# Editing a minibinder against a DUF1636 family protein

The binder covered a patch of β-strands and adjoining loops on a DUF1636 family protein from Roseobacteraceae. This surface mixed hydrophobic side chains with polar and charged groups. The binder was a helical protein of 94 residues.

Target: MVTNLSEQTILICSRCCGASEARHLKAALTGHVPSGTKFRAVDCLAGCDFPPVIGLQGAGKASYLFGAISTPQEIAGFAEFSLQYADSKTGWTSSTERPVALQDKTLARLPALFIGR

Starting design: NREERNVKKVLNIILKAFKKSPKRALAIAADYYMDIANAKSPSESRDRLIKILKENKRLRKRAKKLLKLLKKYGGKHPAKLIKFIESVLKEAEN

The two are predicted to dock like this:
Amino acid sequence: MVTNLSEQTILICSRCCGASEARHLKAALTGHVPSGTKFRAVDCLAGCDFPPVIGLQGAGKASYLFGAISTPQEIAGFAEFSLQYADSKTGWTSSTERPVALQDKTLARLPALFIGR
Amino acid sequence: NREERNVKKVLNIILKAFKKSPKRALAIAADYYMDIANAKSPSESRDRLIKILKENKRLRKRAKKLLKLLKKYGGKHPAKLIKFIESVLKEAEN
């Protein structure tokens, strides 16, 4: 069992879903995401149509934004995806290997700004 | 080169998002700023961006538009991003 030292950050929009729900999401994910993962609550994310909005980014990697991540299955799916993401050097993951609960929840898949950092 | 194309894609993604949903655009911009801030060598990433903007007047113009939109819609959240972009543009124009 290898402890993953992660340089990735989970962004949770607290404005669209409220601070209480954002705290619940953080609590539900804590301990189920790679070691060293940072959480940032952010006040304004594009997701008013599909709260809660959760982002995932890593240094030099593609980023993701997901919407409507609220059920236990969706939260577990996001946690599983965060493990896949930690193992990906580029942040791109196979859509067929991505957890089913997330496959219709992706709001954006964003290219890394710089390649080869 | 590929990094210049990525900067162009990123600026276009954010600018297009401002037309539809400023809140989404702010989230996307914040995501990219956090990616830069958490890079292994943020100073090298900054320098590469400055070089790209020095060499591409159209991208500089788009970055200036992004700066205006961040100031207009951003409230308190993007202050570090605003200062970062201001600094990069100042150096790119020297």

All structures and binding outcomes were computed, and none was measured in an assay. Each variant was built on the best design so far, called the reference, and compared with it. Edited residues belong to the binder, and their contact partners to the target.

## Arg24→Gln, Leu26→Ile, Ser45→Ala

Incorporating these edits reduced predicted affinity. Arg24, in helix 2, had hydrogen-bonded to the backbone of target Leu107, Leu26 had grazed Cys44, and Ser45, in helix 3, had rested on Phe114. The shorter glutamine may have fallen short of Leu107, but the variant could not be placed reliably.

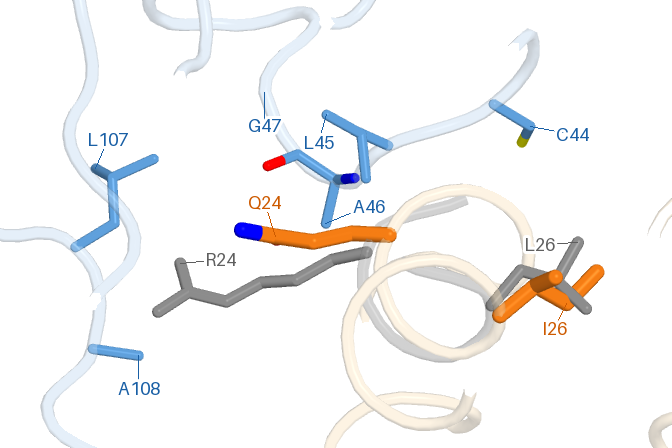
Arg24→Gln and Leu26→Ile near target Cys44 and Leu107, with old side chains gray, new ones orange and target residues blue. The close-ups each come from a single predicted structure, whose polar contacts are dashed; the text counts only contacts that most of the models share.

## Val7→Ala, Ala25→Pro

Relative to the reference, this pair lowered computed affinity sharply and left the binding mode uncertain. Val7, in helix 1, had only brushed target Leu113 and Phe114, and Ala25 had no stable partner. With so little contact at stake, proline may have acted by distorting helix 2.

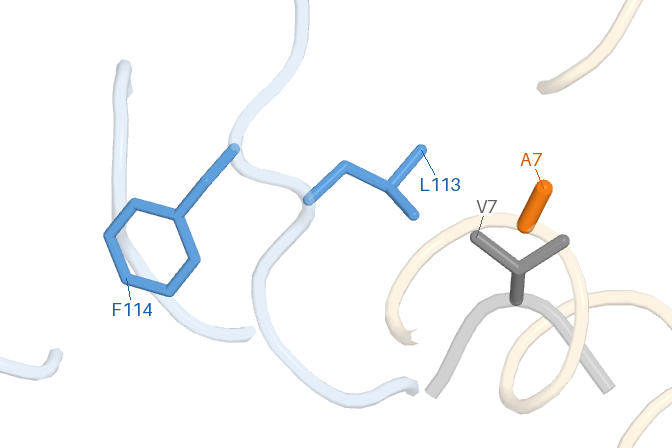
Val7→Ala near target Leu113 and Phe114.

## Asp31→Pro, Ala39→Glu

The sequence containing these edits was predicted to bind more loosely. Asp31, in helix 2, had hydrogen-bonded to target Gln57 and Ser63, while the loop residue Ala39 lay against Arg117. No dependable complex emerged, but proline lacks the carboxylate that could accept such bonds.

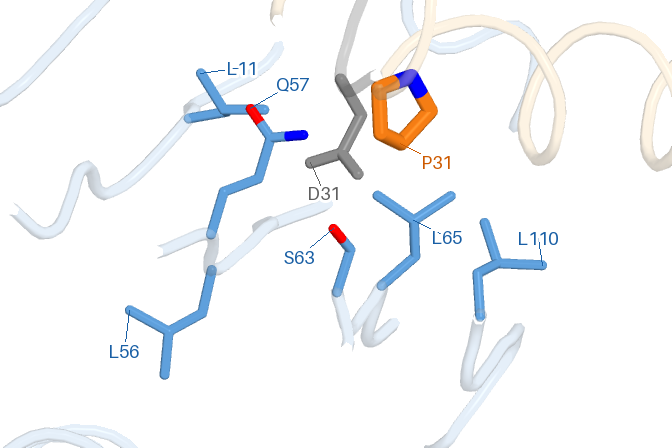
Asp31→Pro near target Gln57, Ser63 and Leu110.

## Arg2→Ile, Ala25→Leu, Ala39→Ile

The model indicated impaired binding for this combination. Arg2, in helix 1, had contacted target Ile115 and Ala39 had contacted Arg117, whereas Ala25 had no consistent contact. The added hydrophobic bulk yielded no trustworthy placement, leaving the cause unresolved.

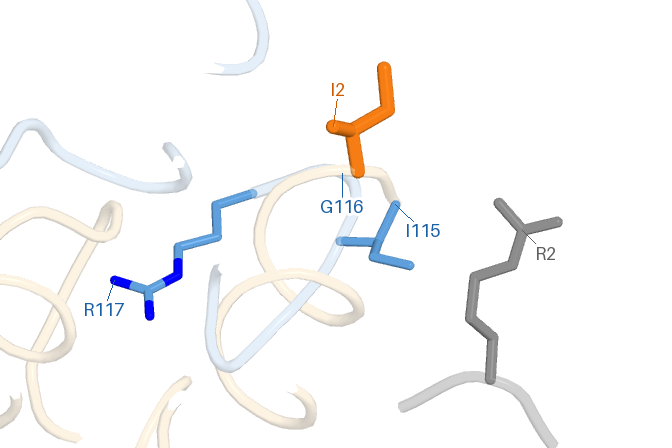
Arg2→Ile near target Ile115 and Arg117.

## Lys23→Glu, Leu26→Ile, His77→Ala

Following these edits, the target was predicted to be bound worse than by the reference. Lys23 had lain against target Cys48, Leu26 had skimmed Cys44, and His77, in helix 5, had hydrogen-bonded to Asp43. Alanine cannot replace that bond, and Glu23 might repel nearby target Asp49, although the geometry was too uncertain to tell.

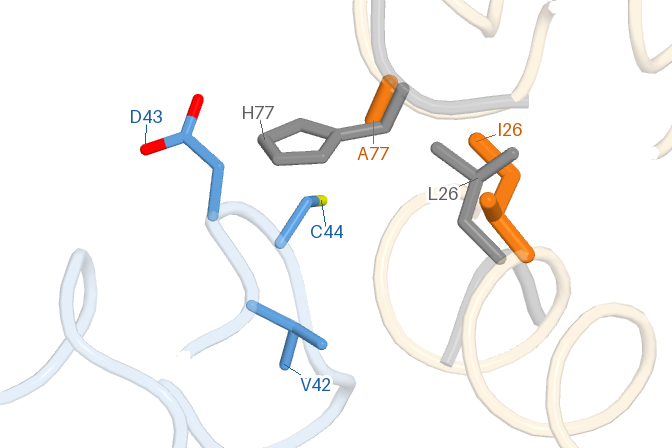
His77→Ala and Leu26→Ile near target Asp43 and Cys44.

## Ala27→Pro, Asp35→Gln

In short, this pair was predicted to bind far better, and it became the reference. Both sites lie in helix 2. Pro27 packed against target Leu45, as alanine had. Asp35 had formed a salt bridge with Arg117 and, through its backbone, hydrogen bonds to Gln57 and Arg117. Gln35 instead packed on Leu113 and hydrogen-bonded to its backbone.

A longer, neutral amide that both donates and accepts hydrogen bonds plausibly suited this stretch of target backbone, though neither edit was tested alone.

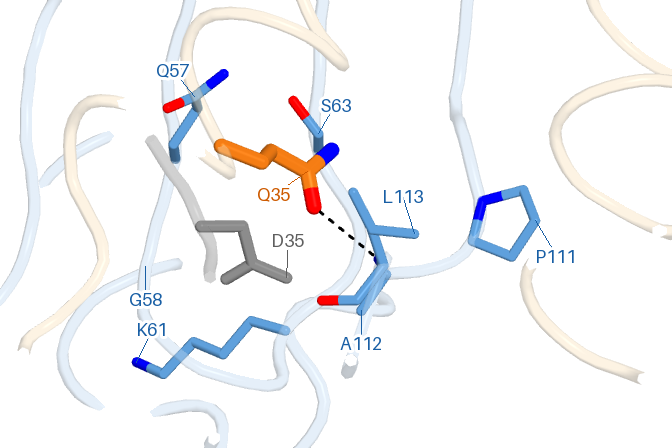
Asp35→Gln near target Gln57, Ser63 and Leu113.

## Arg24→Phe, Gln35→Met, Ser45→Leu

Introducing these edits greatly reduced predicted affinity. The old side chains had been at positions hydrogen-bonded to the target backbone at Leu107, Leu113 and Ile115, respectively. Now Phe24 merely grazed Leu107, Met35 lay against Ser63, and Leu45 against Phe114. Nonpolar packing apparently failed to compensate for the lost bonds.

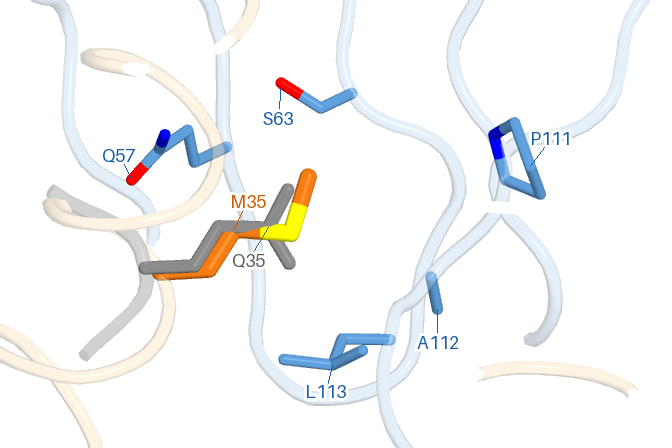
Gln35→Met near target Ser63 and Leu113.

## Leu26→His, His77→Glu

Compared with the reference, computed affinity was much lower with this pair. Leu26 had been in marginal contact with target Cys44, and His77 with Arg15, Asp43, Cys44 and Ala46. These faint contacts did not explain the drop, and the variant's placement was unreliable.

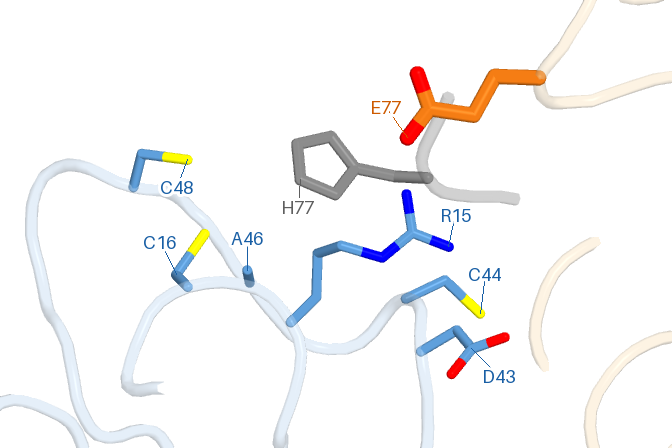
His77→Glu near target Arg15, Asp43 and Cys44.

## Met34→Arg, Gln35→Asn, Asn38→Gln

The variant carrying these helix 2 edits bound far more loosely in the model, with no well-defined arrangement. Met34 had packed on target Leu11, Arg40 and Val42, Gln35 had bonded to Leu113, and Asn38 to Arg40 and Gln57. Arginine would bring positive charge to a largely nonpolar site beside Arg40, and Asn35 may have lacked reach.

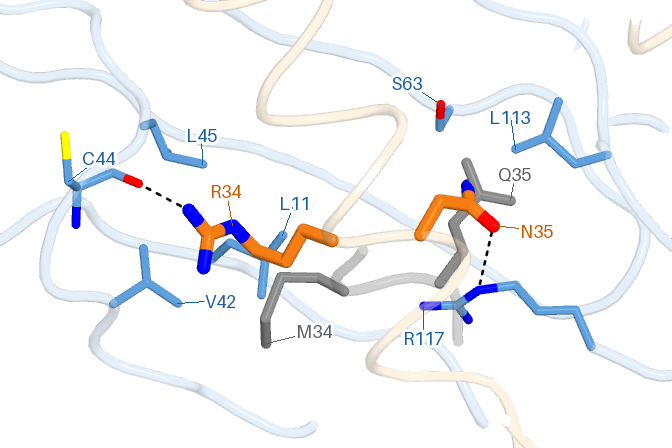
Met34→Arg and Gln35→Asn near target Leu11, Val42 and Leu113.

## Ile28→Met, Gln35→Arg

The model reported severely impaired binding for this pair. The side chain at position 28 moved from target Leu110 to Ala108. Arg35 hydrogen-bonded to Ser63 and the Lys61 backbone instead of the Leu113 backbone. Binder Tyr32 also left Leu110, suggesting that helix 2 sat less snugly despite a new salt bridge between binder Lys80 and target Asp43.

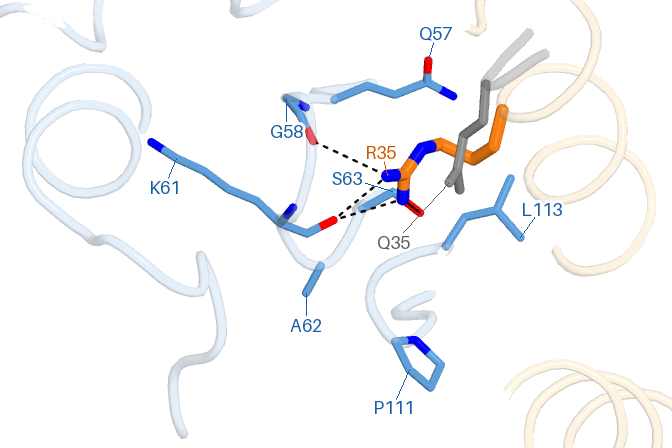
Gln35→Arg near target Lys61, Ser63 and Leu113.

## Asn6→Asp, Glu44→Gln

After these edits, the target was predicted to be bound about as well as before, and the reference was kept. Asn6, in helix 1, had hydrogen-bonded to the backbone of target Ala112 and Phe114, while Asp6 retained only the Phe114 bond. Glu44, in helix 3, had no regular partner, and Gln44 just reached Gly116. Gains elsewhere, such as binder Ile13 against target Leu110, may have offset the losses.

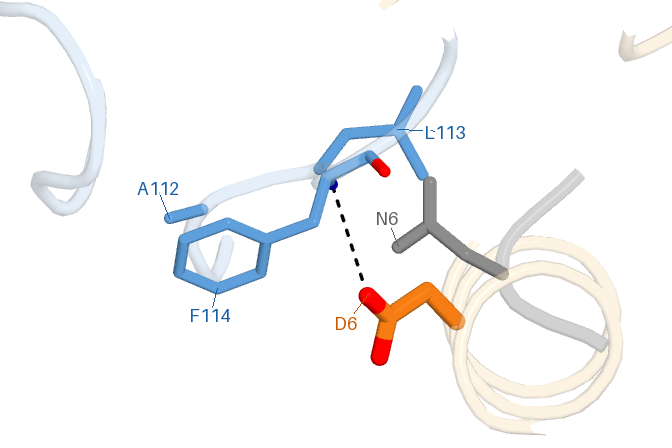
Asn6→Asp near target Ala112, Leu113 and Phe114.

## Leu26→Val, Pro27→Val

The predicted result of this pair was worse binding. Position 26 remained peripheral, brushing target Ala46 rather than Cys44. Val27 packed on Ala46 rather than Leu45, and binder Ala30 lost contact with Cys44. Adjacent β-branched residues, which helices accommodate poorly, may have unsettled helix 2.

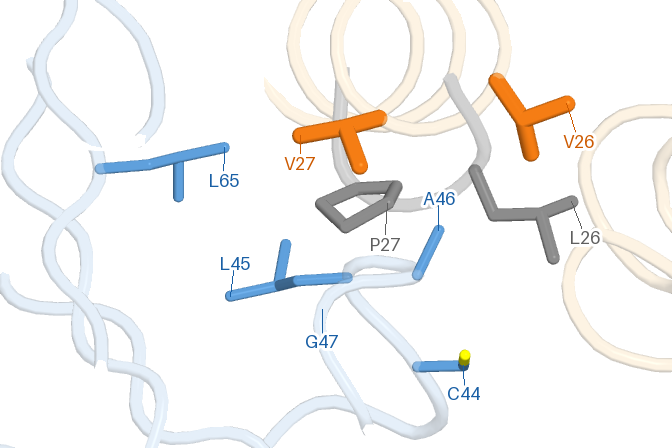
Pro27→Val and Leu26→Val near target Cys44, Leu45 and Ala46.

## Ile13→His, Tyr32→His, Pro78→Glu

Incorporating these edits cut predicted affinity steeply, and no credible complex could be modelled. Ile13, in helix 1, had packed on target Pro111. Tyr32 had covered Leu110 and Leu113 and bonded to the Pro111 backbone, while Pro78, in helix 5, scarcely met Cys44. Polar histidines were probably poor partners for this hydrophobic stretch.

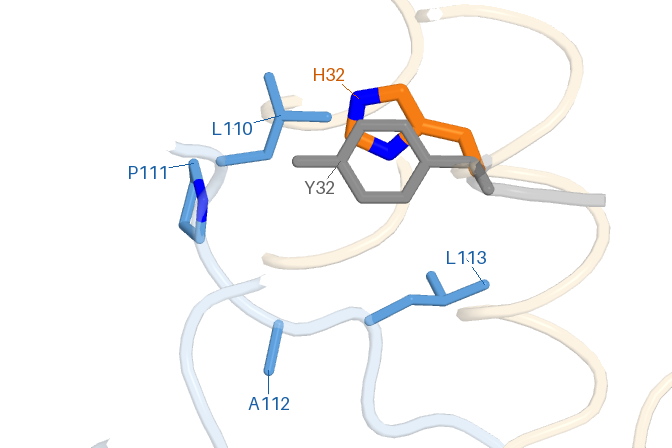
Tyr32→His near target Leu110, Pro111 and Leu113.

## Gln35→Asp, Ser45→Ile, Pro78→Met

Relative to the reference, this set lowered computed affinity substantially. Gln35 and Ser45 had bonded to the target backbone at Leu113 and Ile115, and Pro78 had grazed Cys44. The new contacts could not be established, but neither an aspartate nor an isoleucine side chain would ordinarily donate a hydrogen bond.

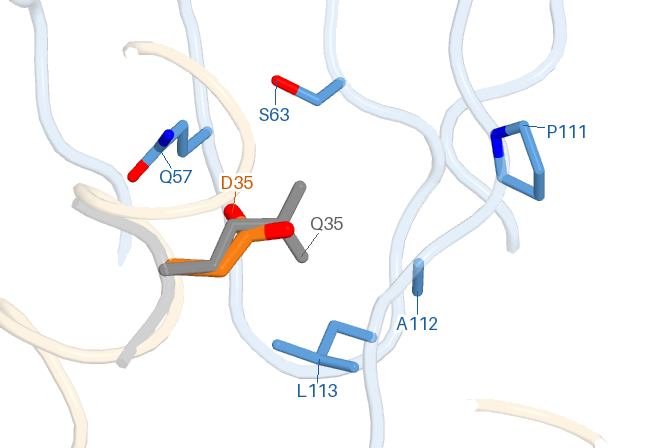
Gln35→Asp near target Ser63, Pro111 and Leu113.

## Lys9→Arg, Tyr32→Phe, His77→Glu

The sequence containing these edits was predicted to bind more tightly and became the reference. Arg9, in helix 1, kept lysine's contact with target Pro111. Phe32 stayed on Leu113 but gave up Leu110 and the bond to Pro111. Glu77 packed on Cys44, which histidine had only brushed.

Binder Val10 and Ile13 now reached target Leu110, so closer hydrophobic packing by helix 1 may have contributed. The result also suggested that Glu77 was not inherently harmful, despite its earlier showing alongside His26.

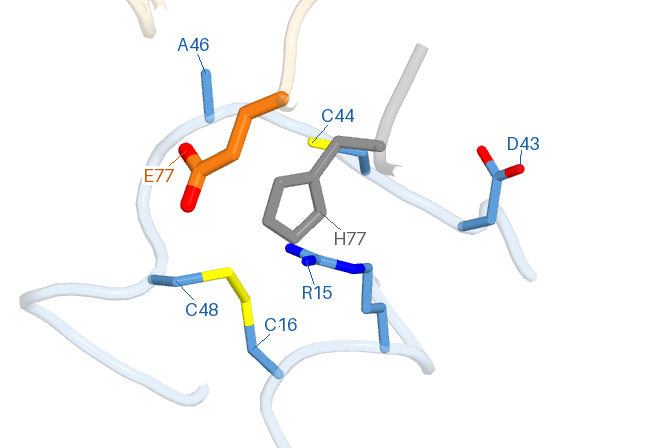
His77→Glu near target Arg15, Asp43 and Cys44.

## Asp31→Glu, Gln35→Arg, Ile52→Met

The model indicated much weaker binding for this combination. Glu31 kept the hydrogen bond to target Ser63 but lost packing on Ser63 and Ala108. Arg35 preserved glutamine's bonds to Ser63 and Pro111 but not to the Leu113 backbone. In helix 3, Met52 reached Ile115, whereas isoleucine had grazed Phe114. The longer side chains at 31 and 35 may have fitted less closely.

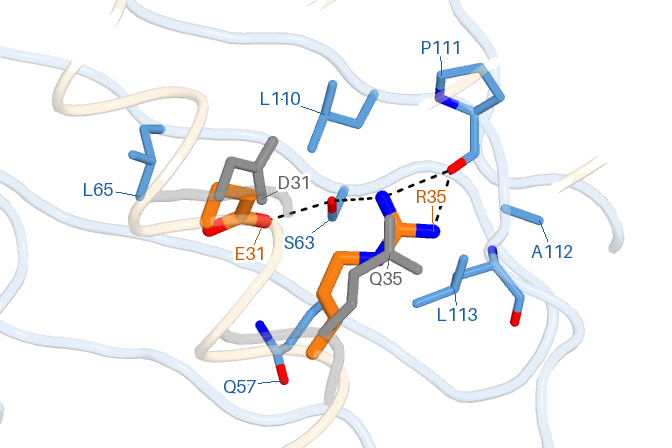
Gln35→Arg and Asp31→Glu near target Ser63, Leu110 and Leu113.

## Leu26→Tyr, Asp31→Tyr, Asn38→Tyr

Following these edits, the target was expected to be bound far worse. Tyr26 pressed on target Ala46, previously only skimmed. Tyr31 spread across the strands and bonded to the backbone of Leu56 and Tyr64, but no longer to Ser63. Tyr38 exchanged a hydrogen bond to Arg40 for packing on Arg40 and Val42. The rings may have displaced the binder, whose Lys23 lost its salt bridge with target Asp49.

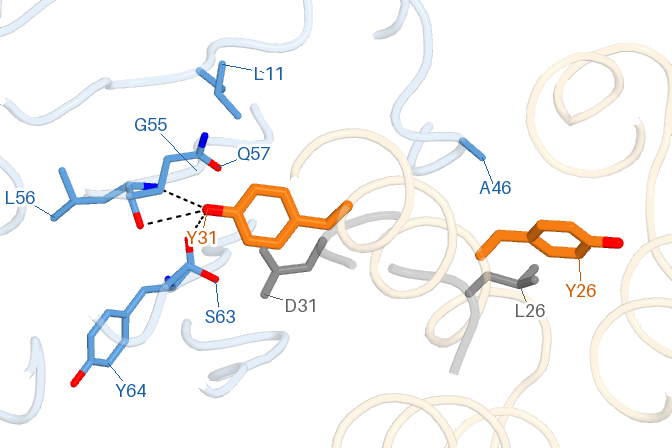
Asp31→Tyr and Leu26→Tyr near target Ala46, Leu56, Ser63 and Tyr64.

## Leu26→His, Arg48→Lys

In brief, this pair was predicted to weaken binding. His26 grazed target Ala46, as leucine had. Lys48, in helix 3, kept arginine's contact with Phe114 but also lay against the like-charged Arg117. Repulsion was possible, although His26 had appeared in another variant with lower computed affinity and could also have been responsible.

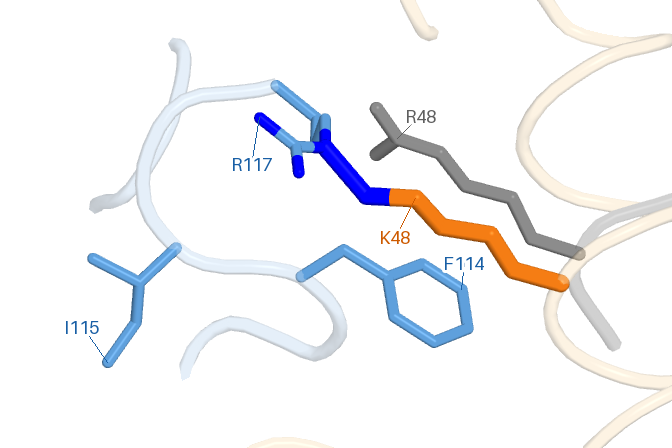
Arg48→Lys near target Phe114 and Arg117.

## Val10→Ala, Pro27→Phe, Asn38→Met

Incorporating these edits raised predicted affinity, and they were carried forward. Phe27 retained proline's contacts with target Ala46 and Leu107 and extended to Phe50 and Leu65. Met38 traded the hydrogen bond to Arg40 for packing on Leu11, Arg40 and Val42. Ala10 largely withdrew from Leu110, Pro111 and Leu113. Fuller hydrophobic coverage by helix 2 plausibly outweighed that loss.

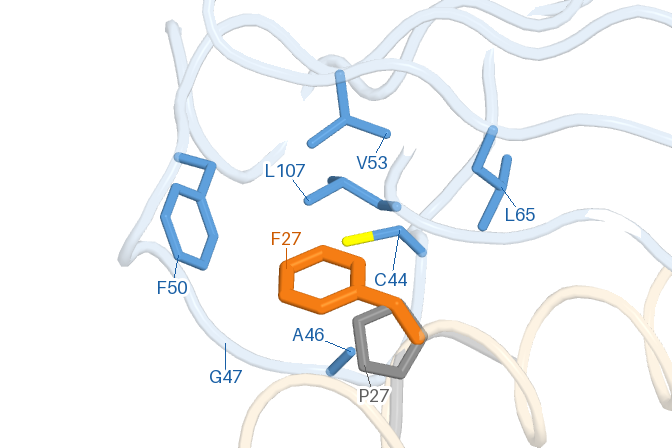
Pro27→Phe near target Ala46, Phe50, Leu65 and Leu107.

## The final design and the target's preferences

The best design combined Lys9→Arg, Val10→Ala, Pro27→Phe (originally alanine), Tyr32→Phe, Asp35→Gln, Asn38→Met and His77→Glu. It was predicted to bind far better than the starting design, with a confidently modelled interface.

Final design: NREERNVKRALNIILKAFKKSPKRALFIAADFYMQIAMAKSPSESRDRLIKILKENKRLRKRAKKLLKLLKKYGGKEPAKLIKFIESVLKEAEN

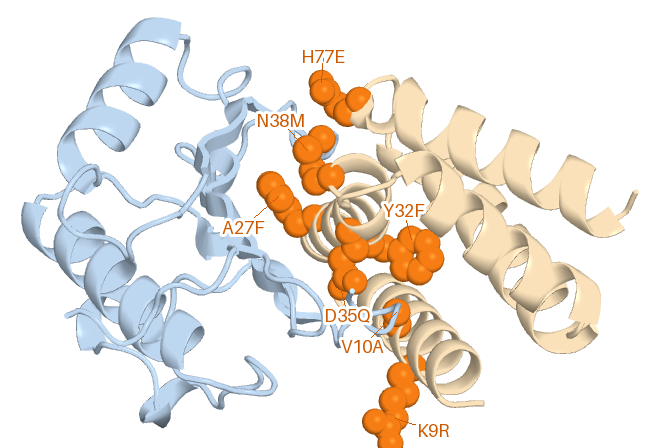
The final complex, with the target pale blue, the binder pale orange and side chains differing from the start as orange spheres.

No edit was tested alone, so individual preferences remain inferences. The predictions favored an interface carried by helix 2, with compact Asp31 bonding to target Ser63 and Gln35 bonding to Ser63 and the backbone of Pro111 and Leu113. Around this polar center they favored hydrophobic side chains: binder Phe27 against target Phe50, Leu65 and Leu107; binder Ile13, Ile28 and Phe32 along target Leu110 and Leu113; and binder Met34 and Met38 over target Leu11 and Val42. At the edges, binder Arg24 bonded to the Thr106 backbone, and binder Lys23, Glu44 and Glu77 paired with target Asp49, Arg117 and Arg15, respectively.

The predictions disfavored variants that replaced binder Gln35, Asp31, Arg24 or Leu26, put histidine or arginine at the hydrophobic positions 13, 32 and 34, or introduced proline at 25. Added bulk appeared useful where it met nonpolar surface, but not where it disturbed the central hydrogen bonds.